# Fitting a nanobody to acylphosphatase

A methionine on a strand of Ruminococcus acylphosphatase lies at the heart of the site this nanobody covers, beside a helix bearing two aspartates and an arginine. All structures and binding outcomes described here come from computation, not measurement.

Target sequence: MLTKRKTIRRAYRFYGRVQAVGFRWQARTAAQHYGATGWVRNEYDDSVSMEIQATADVIDEVIAAIRRGTYIRIDRMEVRELATDPEERGFRVRY

Starting nanobody: QVQLVESGGGLVQAGGSLRLSCAASGSLFGIKKMGWYRQAPGKQRELVAAIYVGGILAYADSVKGRFTLSRDNAKNTVYLQMNSLKPEDTAVYYCNVKLAQDYWGQGTQVTVSS

Co-folded model of the target and the binder:
Amino acid sequence: MLTKRKTIRRAYRFYGRVQAVGFRWQARTAAQHYGATGWVRNEYDDSVSMEIQATADVIDEVIAAIRRGTYIRIDRMEVRELATDPEERGFRVRY
Amino acid sequence: QVQLVESGGGLVQAGGSLRLSCAASGSLFGIKKMGWYRQAPGKQRELVAAIYVGGILAYADSVKGRFTLSRDNAKNTVYLQMNSLKPEDTAVYYCNVKLAQDYWGQGTQVTVSS
Repeated sequence: MLTKRKTIRRAYRFYGRVQAVGFRWQARTAAQHYGATGWVRNEYDDSVSMEIQATADVIDEVIAAIRRGTYIRIDRMEVRELATDPEERGFRVRY
Repeated sequence: QVQLVESGGGLVQAGGSLRLSCAASGSLFGIKKMGWYRQAPGKQRELVAAIYVGGILAYADSVKGRFTLSRDNAKNTVYLQMNSLKPEDTAVYYCNVKLAQDYWGQGTQVTVSS
């Protein structure tokens, strides 16, 4: 589709070497750069959860930026579509 | 410039299996992602499974453990093995290849009856 400008919201769960390797920093930095909103959080099972709201292309760019982290190794992702929140602002790290 | 040929859809009973395939041809320099989306009537198109450059696999929560995506790089073909099918999996399944832009197949109907 030539005009994929619709804002969507997705939940991701990232598995691999994703904690203590700068993942959340890369995610926040990329999301802020591209104007995506949402949050990222470490989970007790060593995975990382992220909710992200942007166009599909922007979400792809954020994931690509996370993958460029030197010590980050994503082995697998789980994804779910969510309803958007048009009032959401910013992208933050949750704890 | 990119053509996608999908096959393998159809009607199957709950608990059954189907295998979808998507062969890509044309100008395939710089593939970033290949995979499958689906769209049920009245719902948004959703990602089902994708493989990113470098081999990273992504799956929808609703299909993890039941669906397996694989790729044959020599043939530029992705396969979606769908096991333990449920009526909720009923949708049109679209092959997707992302280069600079997204390319989509025509869609193949998968119908899972009770």

Numbering is sequential along each chain, with no antibody scheme. Substituted residues always belong to the binder, and the partners they touch belong to the target.

## CDR2 and CDR3 across strand and helix

Problem 1. Ile56 rests against the target's Arg67 and Ile74, while Asp102 pairs with Lys4 but lies near Asp57. What follows from leucine in place of Ile56 and glycine in place of Asp102?

Solution. The pair is predicted to be advantageous and becomes the current lead. Leu56 also reaches Arg76 and Met77, Gly102 has no lasting contact, and binder Lys98 loses its salt bridge to Asp60. Broader packing or relief of charge repulsion could explain the gain.

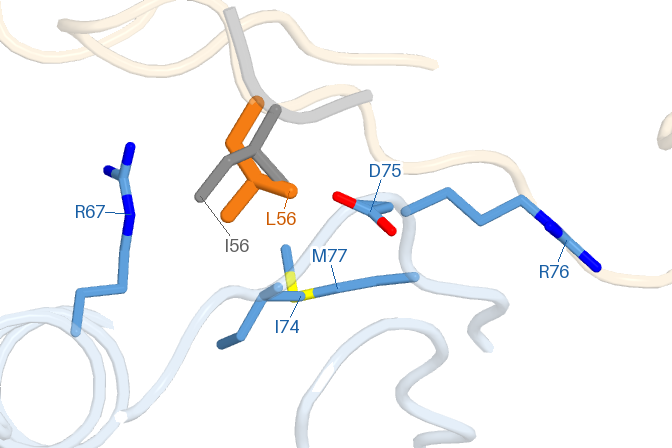
Leucine in place of Ile56 near Arg67, Ile74 and Met77, with the old side chain gray, the new orange and target residues blue. Here and below, any dashes link polar atoms that lie close in one sampled model; only those that persist from model to model count as bonds in the text.

Problem 2. Tyr52 touches Met77 and hydrogen-bonds to Asp60, and Val53 makes a backbone hydrogen bond with Arg67. How do leucine in place of Tyr52 and isoleucine in place of Val53 fare?

Solution. A much weaker binder is expected. No reliable pose emerges, perhaps because leucine lacks tyrosine's broad ring and hydroxyl.

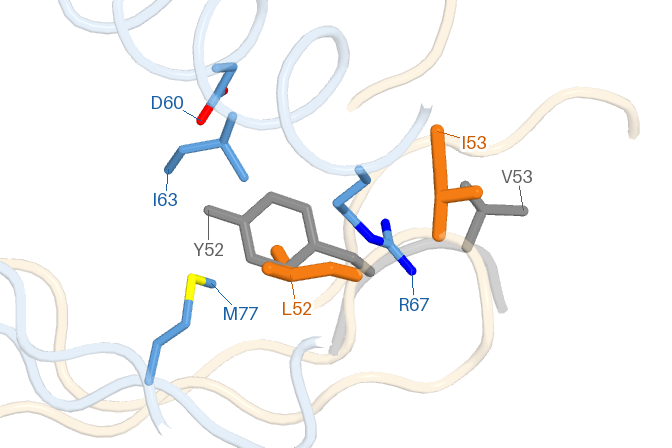
Leu52 and Ile53 overlaid on the lead's pose, near target Asp60, Arg67 and Met77.

Problem 3. Leu56 touches Arg67, Ile74, Arg76 and Met77, and Ala58 meets only Met77. What about isoleucine in place of Leu56 and leucine in place of Ala58?

Solution. This is expected to be a stronger binder, and both substitutions carry forward. Ile56 gives up Arg76, Leu58 spans Tyr12, Met77 and Val79, and binder Lys98 regains Asp60. Leucine probably covers a hydrophobic patch that alanine leaves open.

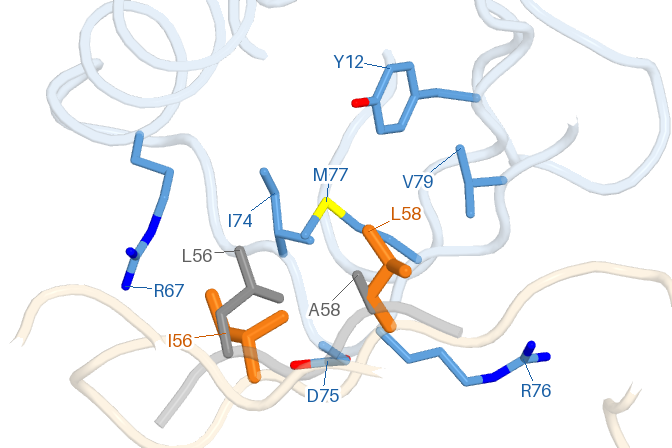
Ile56 and Leu58 beside target Tyr12, Ile74, Met77 and Val79.

## The strand around Met77

Problem 4. Tyr52, Ile56 and Leu58 surround Met77, and Tyr59 pairs its backbone with Met77 and Val79. What happens with methionine, threonine, tyrosine and tryptophan in their respective places?

Solution. The set is predicted to be severely damaging, and no dependable complex forms. Bulkier rings at 58 and 59 may crowd the strand, though no single substitution can be blamed.

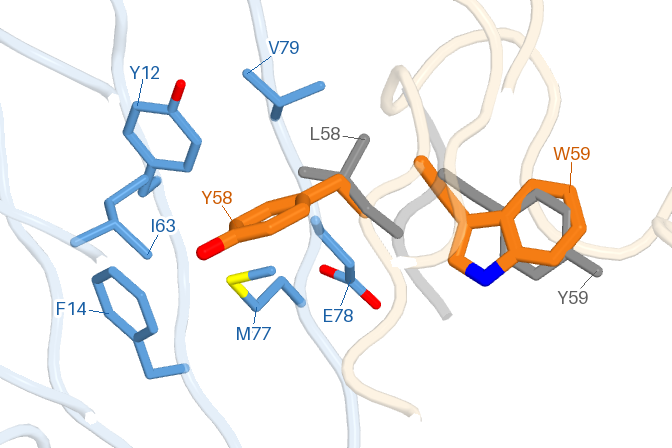
Tyr58 and Trp59 overlaid on the lead's pose, near target Tyr12, Met77 and Val79.

Problem 5. Val53 and Tyr59 make backbone hydrogen bonds to the helix and strand, respectively. What do isoleucine in place of Val53 and threonine in place of Tyr59 do?

Solution. They are expected to give a far weaker binder. Those bonds survive, binder Leu58 gains Glu78, and binder Leu47 loses Val79. These small shifts do not explain so large a drop.

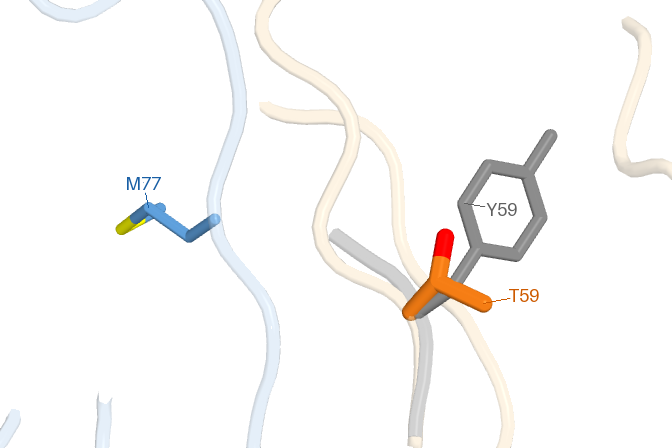
Threonine in place of Tyr59 beside target Met77.

Problem 6. Val53 bonds to Arg67, and Leu58 covers Tyr12, Met77 and Val79. How does glutamate in place of each fare?

Solution. Heavy damage is predicted, with no trustworthy pose. Glu58 would put a charge on a hydrophobic patch near the target's Glu78, which is probably costly.

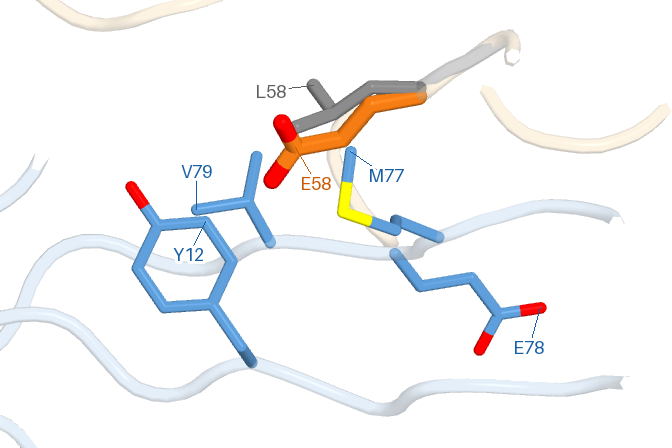
Glu58 overlaid on the lead's pose, near target Tyr12, Met77 and Glu78.

Problem 7. Tyr52 leans on Met77, while Gly102 has no regular partner. What comes of leucine in place of both?

Solution. The variant is expected to bind much more weakly, and its placement is uncertain. Leu52 recurs from trial 2, suggesting that the tyrosine matters, although neither trial isolates it.

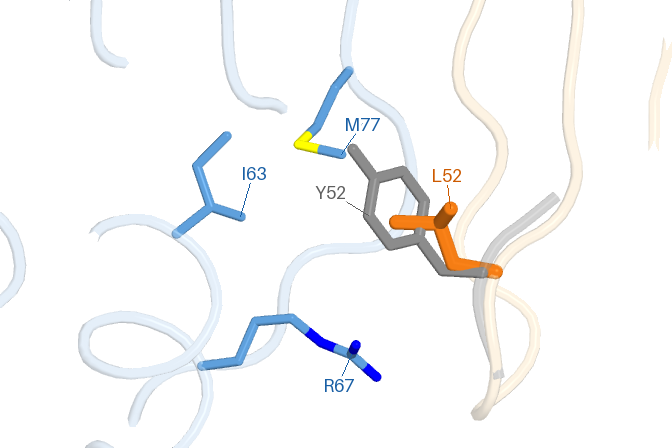
Leucine in place of Tyr52 near target Ile63, Arg67 and Met77.

## The helix around Asp60 and its neighbors

Problem 8. Lys33 forms a salt bridge with Asp60, Val53 bonds to Arg67, Lys98 bridges Asp57 and Asp60, and Gly102 is free. What about arginine in place of Lys33, alanine of Val53, histidine of Lys98 and tyrosine of Gly102?

Solution. Together they are predicted to be advantageous, and this becomes the current lead. Arg33 keeps the Asp60 bridge despite nearby Arg10, and Ala53 keeps the backbone bond. His98 lies against Asp60, while Tyr102 covers Asp57 and hydrogen-bonds to Asp60. Closer packing around the aspartates may outweigh the lost lysine bridges, but the credit belongs to the set.

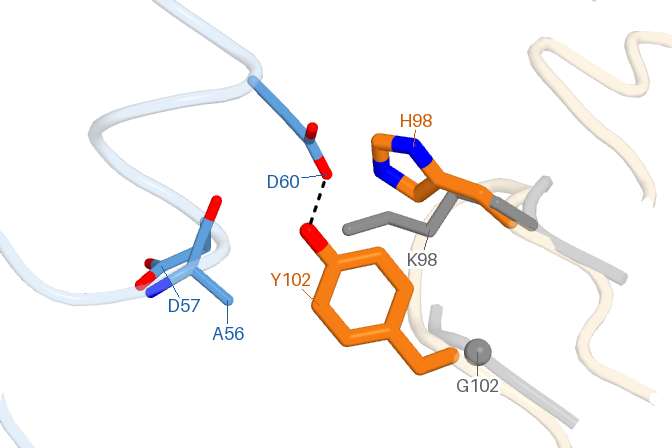
His98 and Tyr102 beside target Ala56, Asp57 and Asp60.

Problem 9. Arg33, His98 and Tyr102 converge on Asp60, and Ile56 touches Arg67, Ile74 and Met77. What follows from lysine in place of His98 and glutamate in place of the other three?

Solution. A far weaker binder is expected, without a settled pose. Acids at 33 and 102 would probably repel the helix's aspartates.

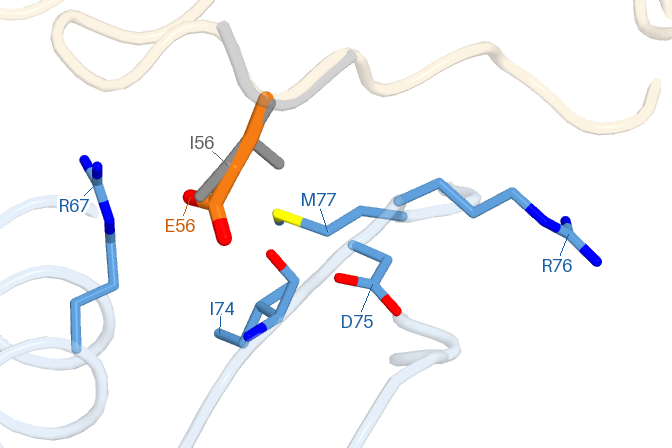
Glu56 overlaid on the lead's pose, near target Arg67, Ile74 and Met77.

Problem 10. Arg33 pairs with Asp60, and Ile56 sits among Arg67, Ile74 and Met77. How do isoleucine in place of Arg33 and proline in place of Ile56 fare?

Solution. They are predicted to be highly damaging, leaving no credible arrangement. Isoleucine cannot form the salt bridge, and proline may distort the backbone leading into the paired strand.

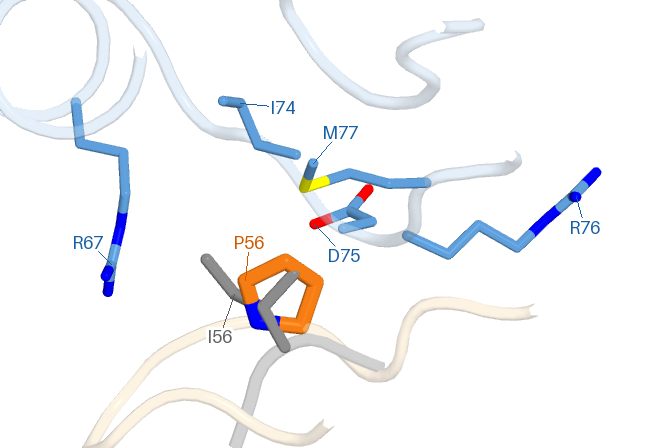
Pro56 overlaid on the lead's pose, near target Arg67, Ile74 and Met77.

Problem 11. Tyr52 contacts Met77, and Tyr102 contacts Asp57 and Asp60. What happens with arginine in place of Tyr52 and leucine in place of Tyr102?

Solution. Predicted binding weakens sharply, and the pose is unresolved. Losing both rings plausibly removes packing on strand and helix at once.

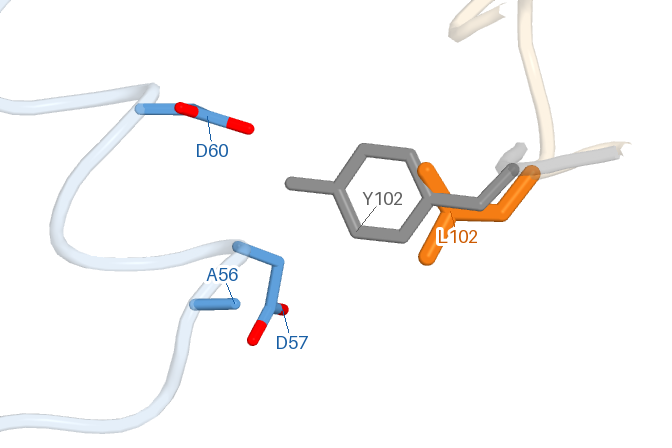
Leu102 overlaid on the lead's pose, near target Ala56, Asp57 and Asp60.

## The paired strand and the Tyr12 patch

Problem 12. Leu57 pairs its backbone with Met77, and Leu58 reaches Tyr12, Met77 and Val79. What do phenylalanine in place of Leu57 and valine in place of Leu58 bring?

Solution. The result is expected to be a much weaker binder. Phe57 keeps the pairing, but Val58 trades Tyr12 for Glu78. Valine may be too short, and gains elsewhere, including a salt bridge from binder Lys32 to target Glu61, do not compensate.

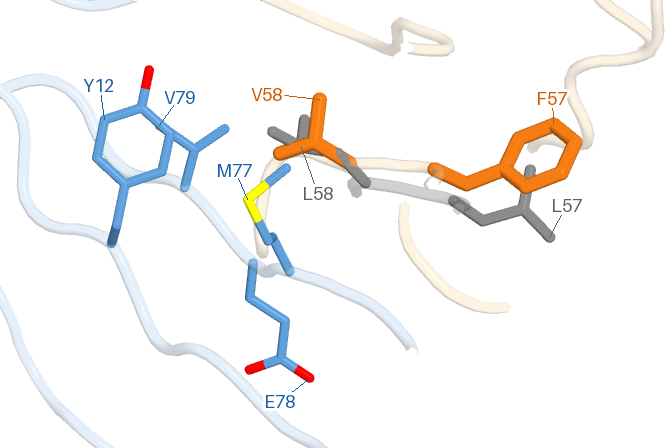
Phe57 and Val58 beside target Tyr12, Met77, Glu78 and Val79.

Problem 13. Arg33 engages Asp60, Ala53 bonds to Arg67, and Ile56 and Leu57 both meet Met77. What about asparagine, glutamate, serine and glutamine in their respective places?

Solution. This combination is predicted to be very damaging, and no convincing pose remains. Lost positive charge and lost hydrophobic packing may both contribute.

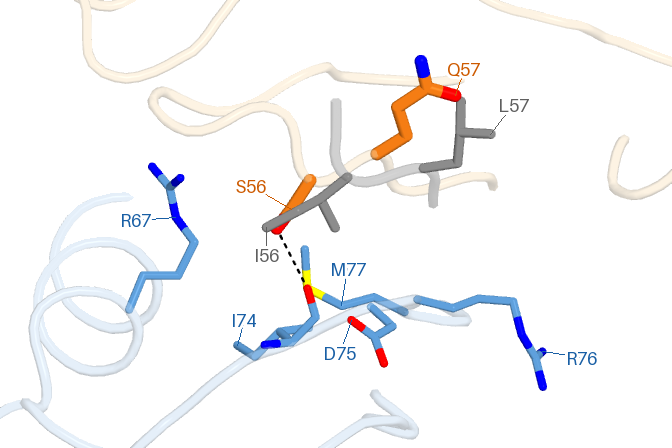
Ser56 and Gln57 near target Arg67, Ile74 and Met77.

Problem 14. Arg33 bridges to Asp60, and Leu58 covers the Tyr12 patch. How do lysine in place of Arg33 and alanine in place of Leu58, both starting residues, fare?

Solution. Much weaker binding is expected. Lys33 retains the bridge, whereas Ala58 touches only Met77. Lost packing against Tyr12 and Val79 is therefore the likelier cause.

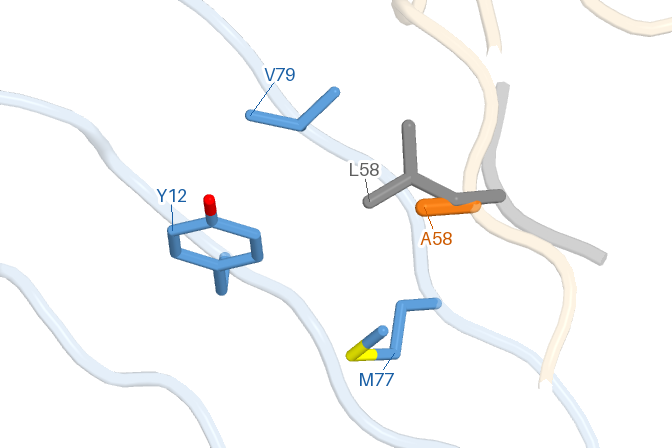
Alanine in place of Leu58 beside target Tyr12, Met77 and Val79.

Problem 15. Tyr52 and Leu58 press against Met77, while Leu57 and Tyr59 pair with its backbone. What follows from asparagine in place of Tyr52, tyrosine of Leu57, and isoleucine of both Leu58 and Tyr59?

Solution. The substitutions are predicted to be strongly damaging. Without a reliable pose the cause is unclear, though losing the ring at 52 fits earlier trials.

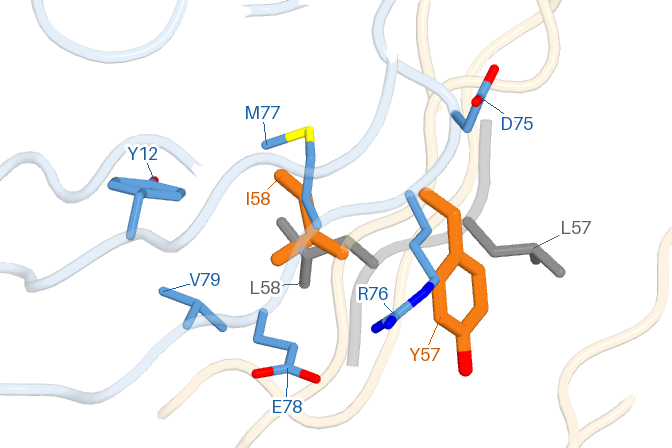
Tyr57 and Ile58 overlaid on the lead's pose, near target Tyr12, Arg76 and Met77.

Problem 16. Tyr52 and Leu58 share Met77, with Leu58 also touching Tyr12 and Val79. What does asparagine in place of each do?

Solution. A far weaker binder is expected, with no clear docking. Small polar amides probably cover this hydrophobic surface poorly.

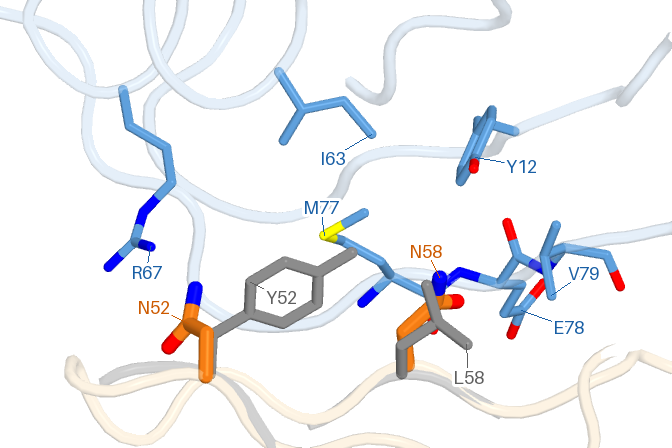
Asn52 and Asn58 overlaid on the lead's pose, near target Tyr12, Ile63 and Met77.

## CDR1 and CDR3 at the aspartates

Problem 17. Arg33 pairs with Asp60, and His98 rests against it. What comes of leucine in place of Arg33 and lysine in place of His98?

Solution. The pair is predicted to be severely damaging, and its position is uncertain. Earlier leads carry Lys98, so suspicion falls on the loss of charge at 33.

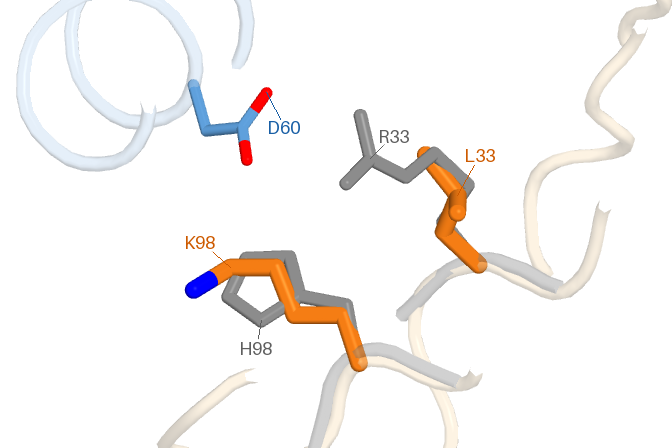
Leu33 and Lys98 overlaid on the lead's pose, near target Asp60.

Problem 18. Ile56 touches Arg67, Ile74 and Met77, and Tyr102 covers Asp57 and hydrogen-bonds to Asp60. How do leucine in place of Ile56 and phenylalanine in place of Tyr102 fare?

Solution. This is expected to be a weaker binder. Leu56 adds Arg76, and Phe102 lies against Ala56 and Asp57 but cannot hydrogen-bond to Asp60. The missing hydroxyl is a plausible cause, though Leu56 may contribute.

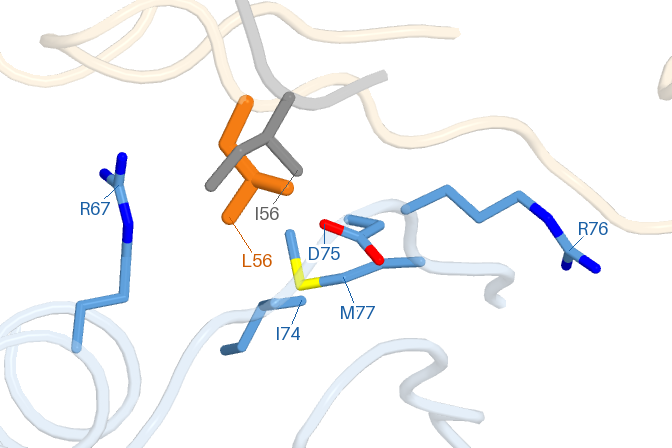
Leucine in place of Ile56 beside target Arg67, Ile74, Arg76 and Met77.

Problem 19. Arg33, His98 and Tyr102 surround Asp60, and Leu58 spans the Tyr12 patch. What happens with isoleucine in place of Arg33, alanine of Leu58, lysine of His98 and aspartate of Tyr102?

Solution. Heavy damage is predicted. Lys98 bridges both aspartates, but Ile33 only grazes Asp60, Ala58 reaches only Met77, and Asp102 sits near the like-charged Asp57. These costs probably add up.

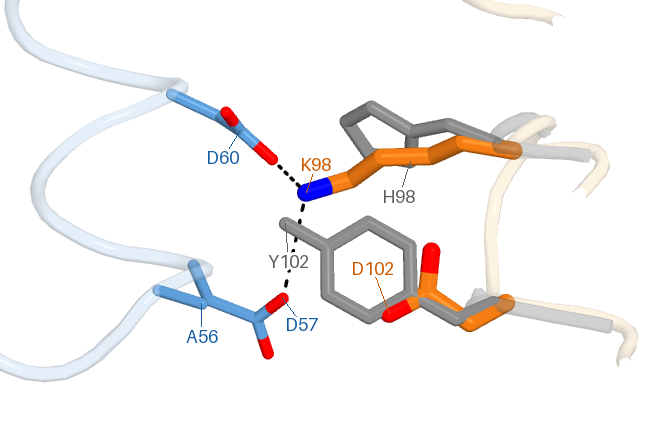
Lys98 and Asp102 beside target Ala56, Asp57 and Asp60.

## The whole interface

The best design comes from trial 8 and is expected to be a far stronger binder than the start. It differs by Arg33, Ala53, Leu58, His98 and Tyr102.

Final nanobody: QVQLVESGGGLVQAGGSLRLSCAASGSLFGIKRMGWYRQAPGKQRELVAAIYAGGILLYADSVKGRFTLSRDNAKNTVYLQMNSLKPEDTAVYYCNVHLAQYYWGQGTQVTVSS

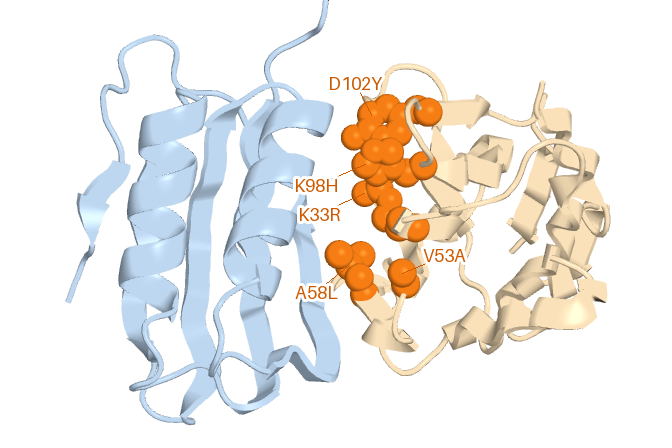
The final complex, with the target pale blue, the binder pale orange and side chains that differ from the start as orange spheres.

Along the target's strand, the predictions favor backbone pairing through binder residues 57, 59 and 61, backed by hydrophobic side chains around Met77: tyrosine at 52, isoleucine at 56, and a leucine at 58 that reaches Tyr12 and Val79. At the helix they favor a positive charge at 33 facing Asp60, with histidine at 98 and tyrosine at 102 against the aspartates.

Because every trial combines substitutions, these preferences are inferences. The predictions argue against replacing Tyr52, putting short or polar side chains at 56 or 58, removing the positive charge at 33, and bringing acids near the target's Asp57 and Asp60.